Biochemist: The target is a DUF2384 domain-containing protein from Marinobacter: MSNEKPEHSDPGAIQGHIALKGFFGICSEWDCSEEEIRLLLGGVSKRTLDDYLKLPHLMLSPEMLERISYILGIYKSLRAMYPNDERASRRMRLSTSEPPFSGLSAIEFMTSGSIQHLKQTRRYFESKKVSA

The starting nanobody, numbered sequentially along its chain, is: QVQLVESGGGLVQAGGTLKLSCAASGSIRRILDMAWYRQAPGKQRELVASIAFTGLTSYADSVKGRFTISKDNAENTLYLRMNSLKPEDTAVYYCKAEKFSLLTFTDYWGQGTQVTVSS

Folding the sequences together gives this model.
Amino acid sequence: MSNEKPEHSDPGAIQGHIALKGFFGICSEWDCSEEEIRLLLGGVSKRTLDDYLKLPHLMLSPEMLERISYILGIYKSLRAMYPNDERASRRMRLSTSEPPFSGLSAIEFMTSGSIQHLKQTRRYFESKKVSA
Amino acid sequence: QVQLVESGGGLVQAGGTLKLSCAASGSIRRILDMAWYRQAPGKQRELVASIAFTGLTSYADSVKGRFTISKDNAENTLYLRMNSLKPEDTAVYYCKAEKFSLLTFTDYWGQGTQVTVSS
Repeated sequence: MSNEKPEHSDPGAIQGHIALKGFFGICSEWDCSEEEIRLLLGGVSKRTLDDYLKLPHLMLSPEMLERISYILGIYKSLRAMYPNDERASRRMRLSTSEPPFSGLSAIEFMTSGSIQHLKQTRRYFESKKVSA
Repeated sequence: QVQLVESGGGLVQAGGTLKLSCAASGSIRRILDMAWYRQAPGKQRELVASIAFTGLTSYADSVKGRFTISKDNAENTLYLRMNSLKPEDTAVYYCKAEKFSLLTFTDYWGQGTQVTVSS
């Protein structure tokens, strides 16, 4: 009878830490406010945001990892279109008439709705990168 | 690209106060975190205090309640106010900044400033 527990690293905590670090770097580059950061993460509390900033080995829910994945994808497409970081950040705050934004900026749209707004934003910038 | 210059170290009696400064210059946009580290002779460098780009601060247990980290964004200067200093606080204090660009993180370090606390 084996009494040995599984031995493995905690890959979810490592993945969570790496994902959060990239996300916070992007938020800093986009000059996001604390409120905007919390909204991008699904409306997490200030305490939860502070824990994410302080703690190196957090497990993130599948939904949280999905949100961060959309932000990473948006950033990659954006920076392919705008090598200059100031122009890229300004583009994220530019009022955009085209769907799905319909007059909102990308930041406003992403912070006003559900995870689907992140997904739609990622698709928009992906399409713009190709058609540039 | 980022240059960090510490100042404010020196000799002080136990129970005394010092204020360290770290002036940042160069390509300082998008500095994510800044921190103070220290290294005493014969010991490993240890984190003393940090401040995130959101303003959130964190402290080593050994300095909580005695040390205060702050940042002046207009002057691009990081501070460490050290109260109730003890001989075990004697170390070289280093400023660190972490910068983000294109999903890459780069650490910049100052040259350090000596703090000596006499009993």

Structural biologist: All structures and changes in binding here are computed predictions, not laboratory measurements.

Biochemist: What happens with R30H, F53Y, L56A and S101H together?

Structural biologist: That variant scores far below the starting design. Originally, binder R30 forms a salt bridge with target D85, F53 rests against target F24, C27, S28 and I37, and L56 against target D50, L53 and K54. Binder S101 only grazes target Y75. The variant cannot be placed reliably, and no single change can take the blame.

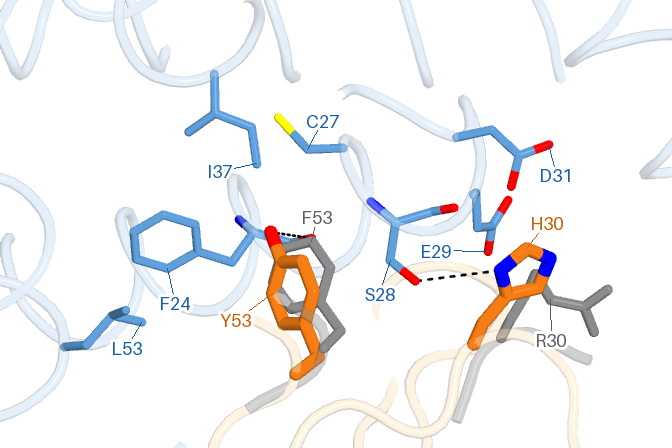
F53Y and R30H near target F24, C27, S28, E29 and I37, with old side chains gray, new ones orange and target residues blue. These views use one predicted model apiece and draw its polar contacts as dashes; some don't hold up in repeat predictions, and the text doesn't count them.

Biochemist: What about F100Y, in CDR3?

Structural biologist: It also scores far below the start. The phenylalanine lies against target G25, I26, E29 and Y75. Tyrosine adds a hydroxyl that may be hard to accommodate there, but without a dependable pose that remains a guess.

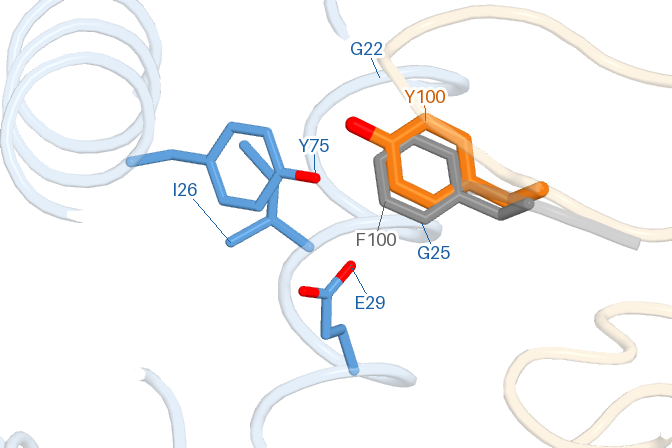
F100Y beside target G25, I26, E29 and Y75.

Biochemist: And I28L, in CDR1?

Structural biologist: This scores above the start and becomes the running best. Neither side chain touches the target consistently, so contacts don't explain the gain. The different branching might influence the loop's shape.

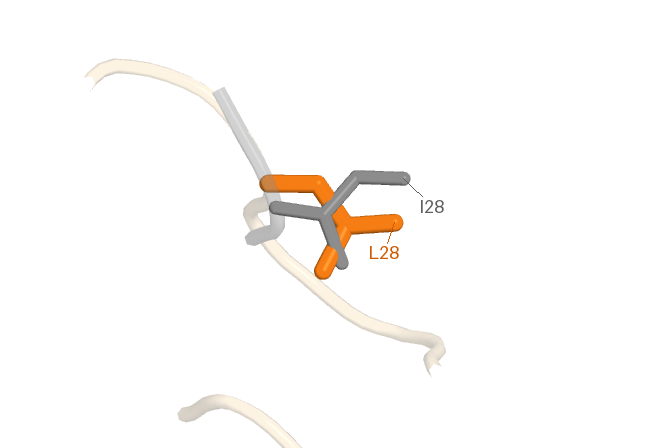
I28L, with no target residue near enough to draw.

Biochemist: How does L32F fare in the same loop?

Structural biologist: It scores above the running best and is kept. Leucine reaches only target F24, whereas phenylalanine also covers G25 and S28, and binder F105 picks up target G25. Glycine leaves a helix surface open, which plausibly suits a broad, flat ring.

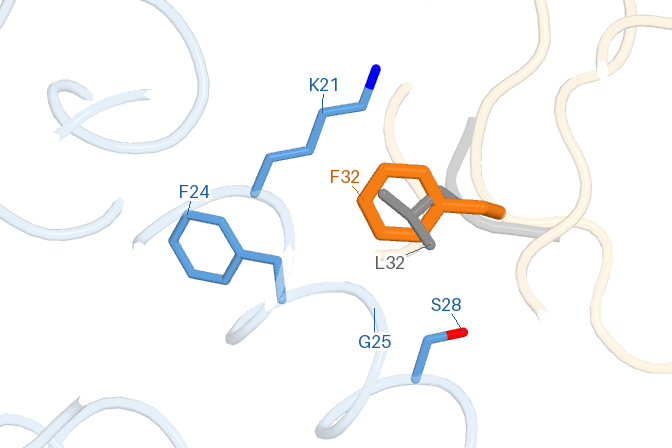
L32F with target K21, F24, G25 and S28.

Biochemist: What about combining R29V, L56S, F100L and S101G?

Structural biologist: Together they score far below the running best. They remove the arginine that pairs with target D85 and E86, shrink the packing side chains at binder positions 56 and 100, and may loosen CDR3 with a glycine. No trustworthy pose emerges, and the effects can't be separated.

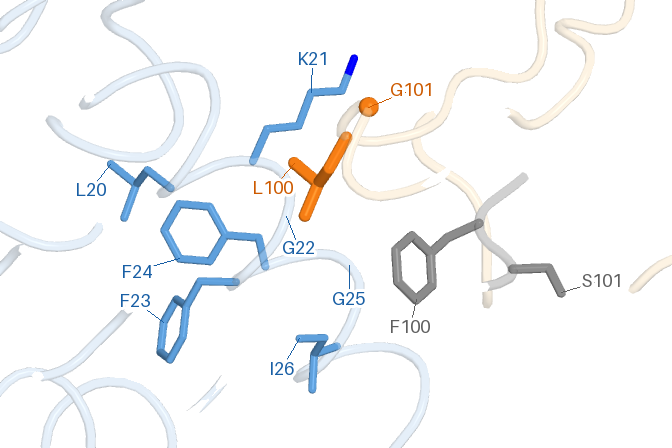
F100L and S101G, overlaid on the earlier design's pose, near target L20 through I26.

Biochemist: And L56D alone, in CDR2?

Structural biologist: That scores far below the running best. Leucine nestles against target D50, L53 and K54. Aspartate gives up hydrophobic surface and could be repelled by target D50, despite the nearby lysine, though the variant's placement is too uncertain to tell.

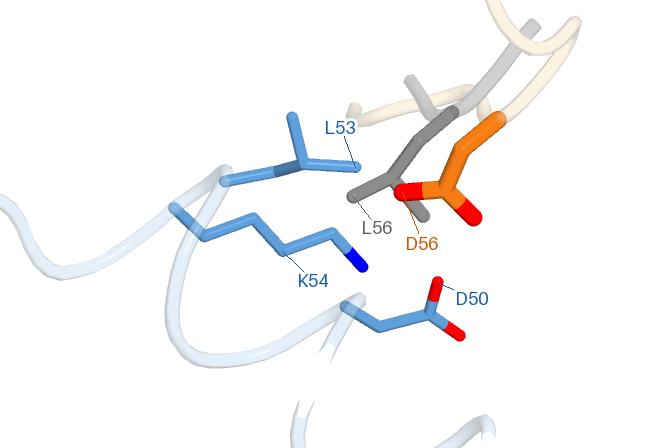
L56D beside target D50, L53 and K54.

Biochemist: What does R30G do?

Structural biologist: It scores above the running best and is carried forward. Arginine's salt bridge to target D85 disappears, and glycine merely brushes target S28 and E29. Neighbouring binder R29 trades its own D85 salt bridge for packing and gains a hydrogen bond to the backbone of target E29. Some packing is lost elsewhere, but glycine may let CDR1 settle more comfortably.

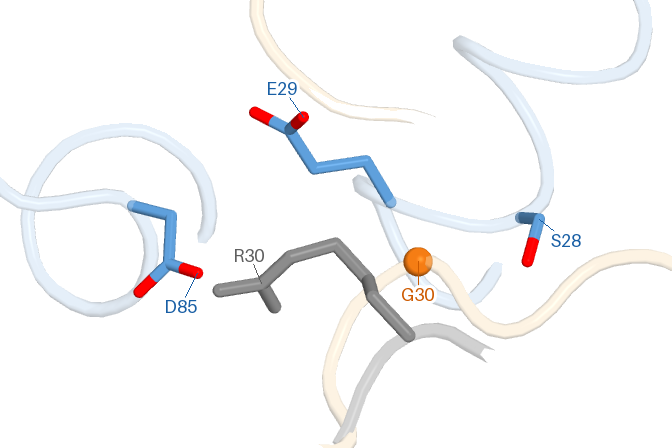
R30G with target S28, E29 and D85.

Biochemist: How about L56A by itself?

Structural biologist: The variant scores far below the running best. Where leucine spans target D50, L53 and K54, alanine hardly reaches L53. No charge is introduced, so lost packing could explain both this result and the aspartate one.

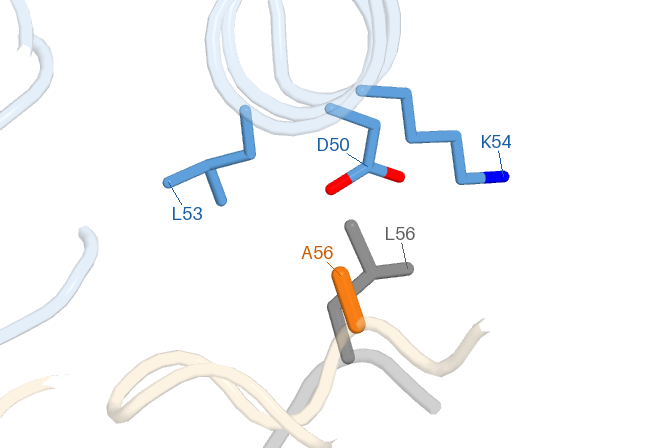
L56A near target D50, L53 and K54.

Biochemist: And G30Y?

Structural biologist: It scores far below the glycine version. The nanobody adopts a different pose, with tyrosine against target I18, whereas glycine sits near target S28 and E29. The ring may not fit the earlier arrangement.

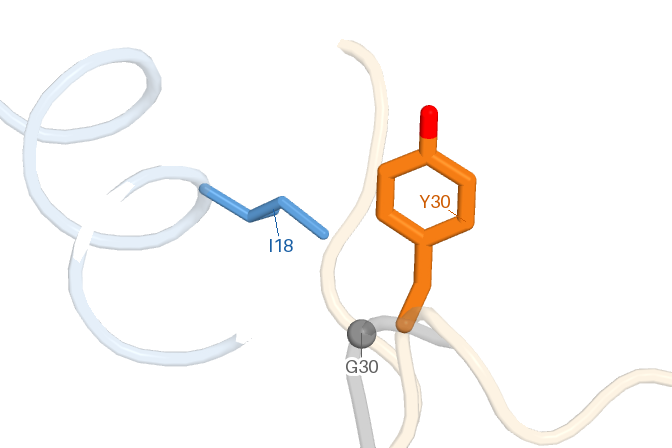
G30Y and target I18, with the old binder overlaid on the new pose.

Biochemist: Back in CDR3, what comes of F105E?

Structural biologist: A score far below the running best. Phenylalanine lies across target K21 and G25. Glutamate keeps contact with K21 and adds a salt bridge to it, but loses G25, while CDR1 contacts shift. The charge pair apparently cannot replace the ring's coverage.

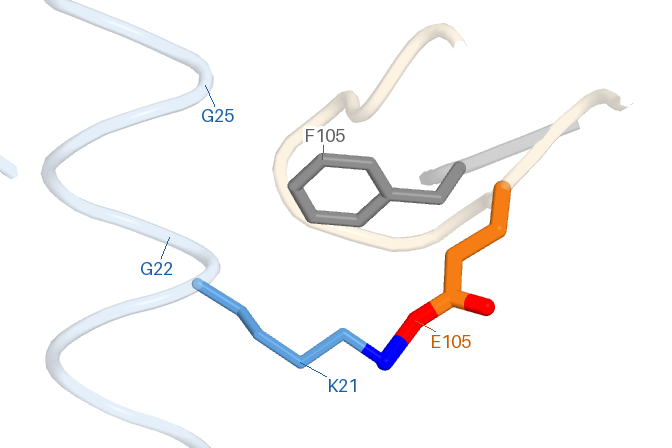
F105E with target K21, G22 and G25.

Biochemist: What does F100Y do on the current running best?

Structural biologist: Again it scores far below. This time there is an interpretable pose, and tyrosine touches target G25, I26 and Y75 just as phenylalanine does. Binder F32 loses target G25, and a backbone hydrogen bond to target S28 moves from binder I31 to G30. These shifts don't clearly explain so large a drop; burying the hydroxyl may be costly.

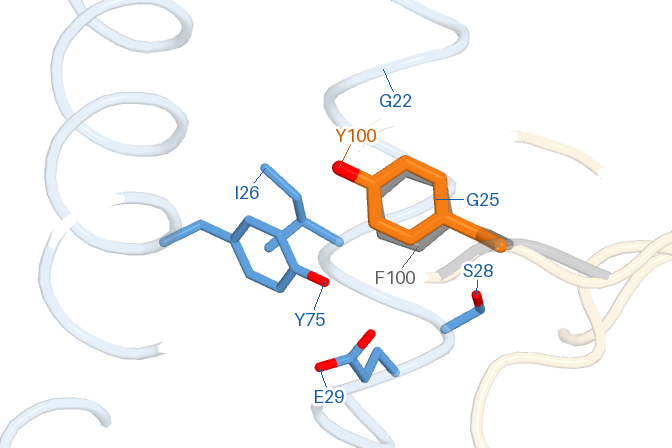
F100Y among target G22, G25, I26, S28, E29 and Y75.

Biochemist: What about F32W, A52Y, S58V and S101R together?

Structural biologist: This variant scores above the running best, and all four changes are kept. Tryptophan retains target K21 and F24 and exchanges G25 for L55. In CDR2, where neither old residue makes steady contact, tyrosine leans on target L53 and valine grazes target K54. At binder position 101, serine's glancing contacts give way to a salt bridge with target D85, although the arginine also approaches the target's positive R79. Broader hydrophobic coverage and the charge pair may both help, but none of the changes is isolated.

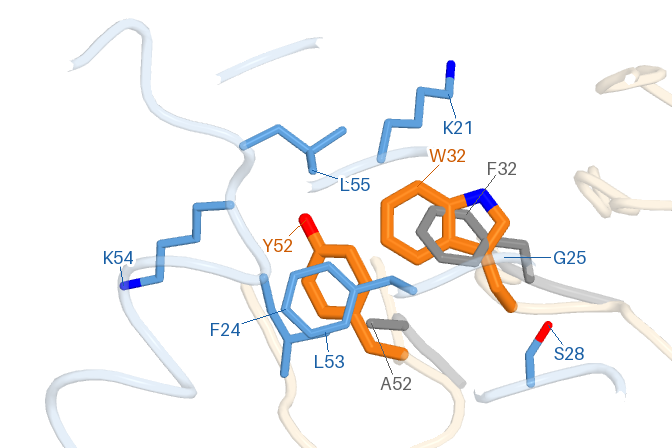
F32W and A52Y near target K21, F24, L53, K54 and L55.

Biochemist: How does F105L compare?

Structural biologist: It scores far below the new running best. The ring now covers target K21, G22 and G25, while leucine reaches only K21. Binder E98 also loses its salt bridge to that lysine. Hydrophobicity alone seems insufficient here.

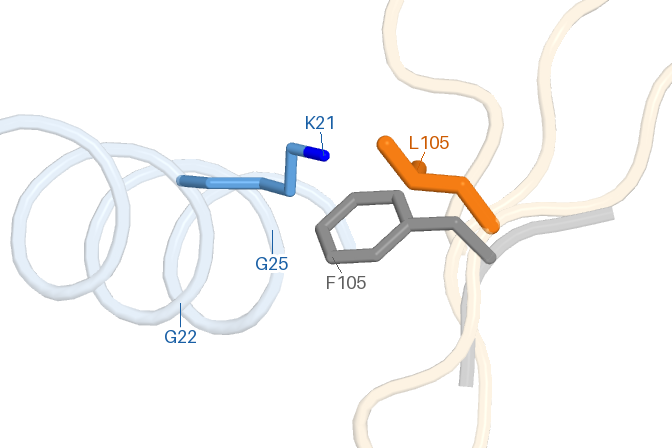
F105L beside target K21, G22 and G25.

Biochemist: And F105V?

Structural biologist: Valine, too, scores far below phenylalanine. It keeps only target K21, this time without costing binder E98 its salt bridge. Glutamate, leucine and valine all lose target G25, suggesting that the ring's reach along this helix matters.

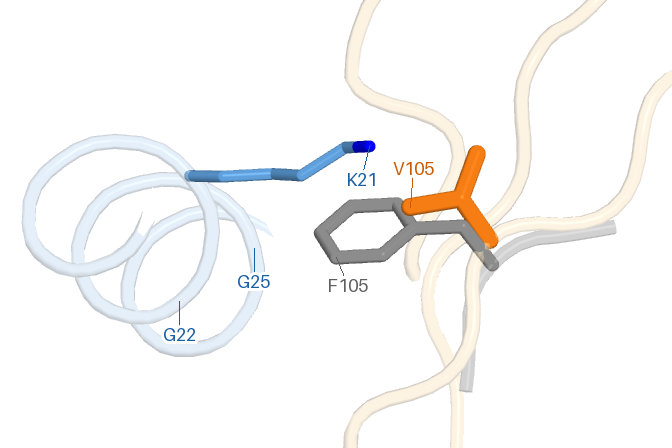
F105V near target K21, G22 and G25.

Biochemist: What happens with G30S?

Structural biologist: It scores below the running best, so glycine stays. Serine contacts target E29 but lacks glycine's backbone hydrogen bond to target S28. Binder R29 also loses its salt bridge to target E86 and its packing against target E29 and S89. Even a small side chain appears to disturb this loop.

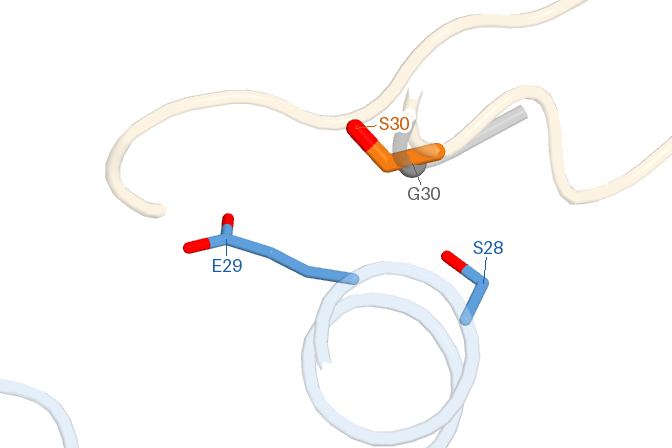
G30S with target S28 and E29.

Biochemist: Which design comes out best overall?

Structural biologist: The one carrying I28L, R30G, L32W, A52Y, S58V and S101R. It scores far above the start, and its interface is predicted with confidence: QVQLVESGGGLVQAGGTLKLSCAASGSLRGIWDMAWYRQAPGKQRELVASIYFTGLTVYADSVKGRFTISKDNAENTLYLRMNSLKPEDTAVYYCKAEKFRLLTFTDYWGQGTQVTVSS

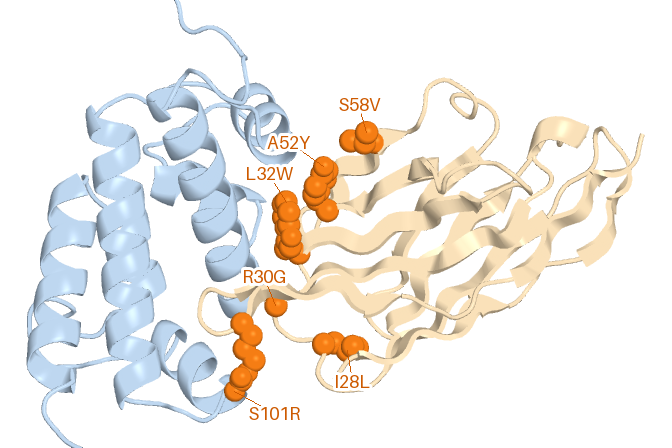
The final complex, with the target pale blue, the binder pale orange and side chains that differ from the start as orange spheres.

Biochemist: So what does this target want from a binder?

Structural biologist: The predictions favor aromatic rings along the target helix bearing K21, G22, F24 and G25: phenylalanine at binder positions 100 and 105, and phenylalanine or tryptophan at 32. They also favor leucine at binder 56, against target D50 and L53, glycine at binder 30, and leucine at binder 28 despite its lack of steady contact.

In the modelled interface, binder Y52, F53, T54, L102 and L103 supply further packing, while binder R29, E98 and R101 pair with target E86, K21 and D85, respectively, though none of these is tested alone. The predictions argue against tyrosine at binder 100, non-aromatic replacements at 105, a small or acidic residue at 56, and adding a side chain at 30.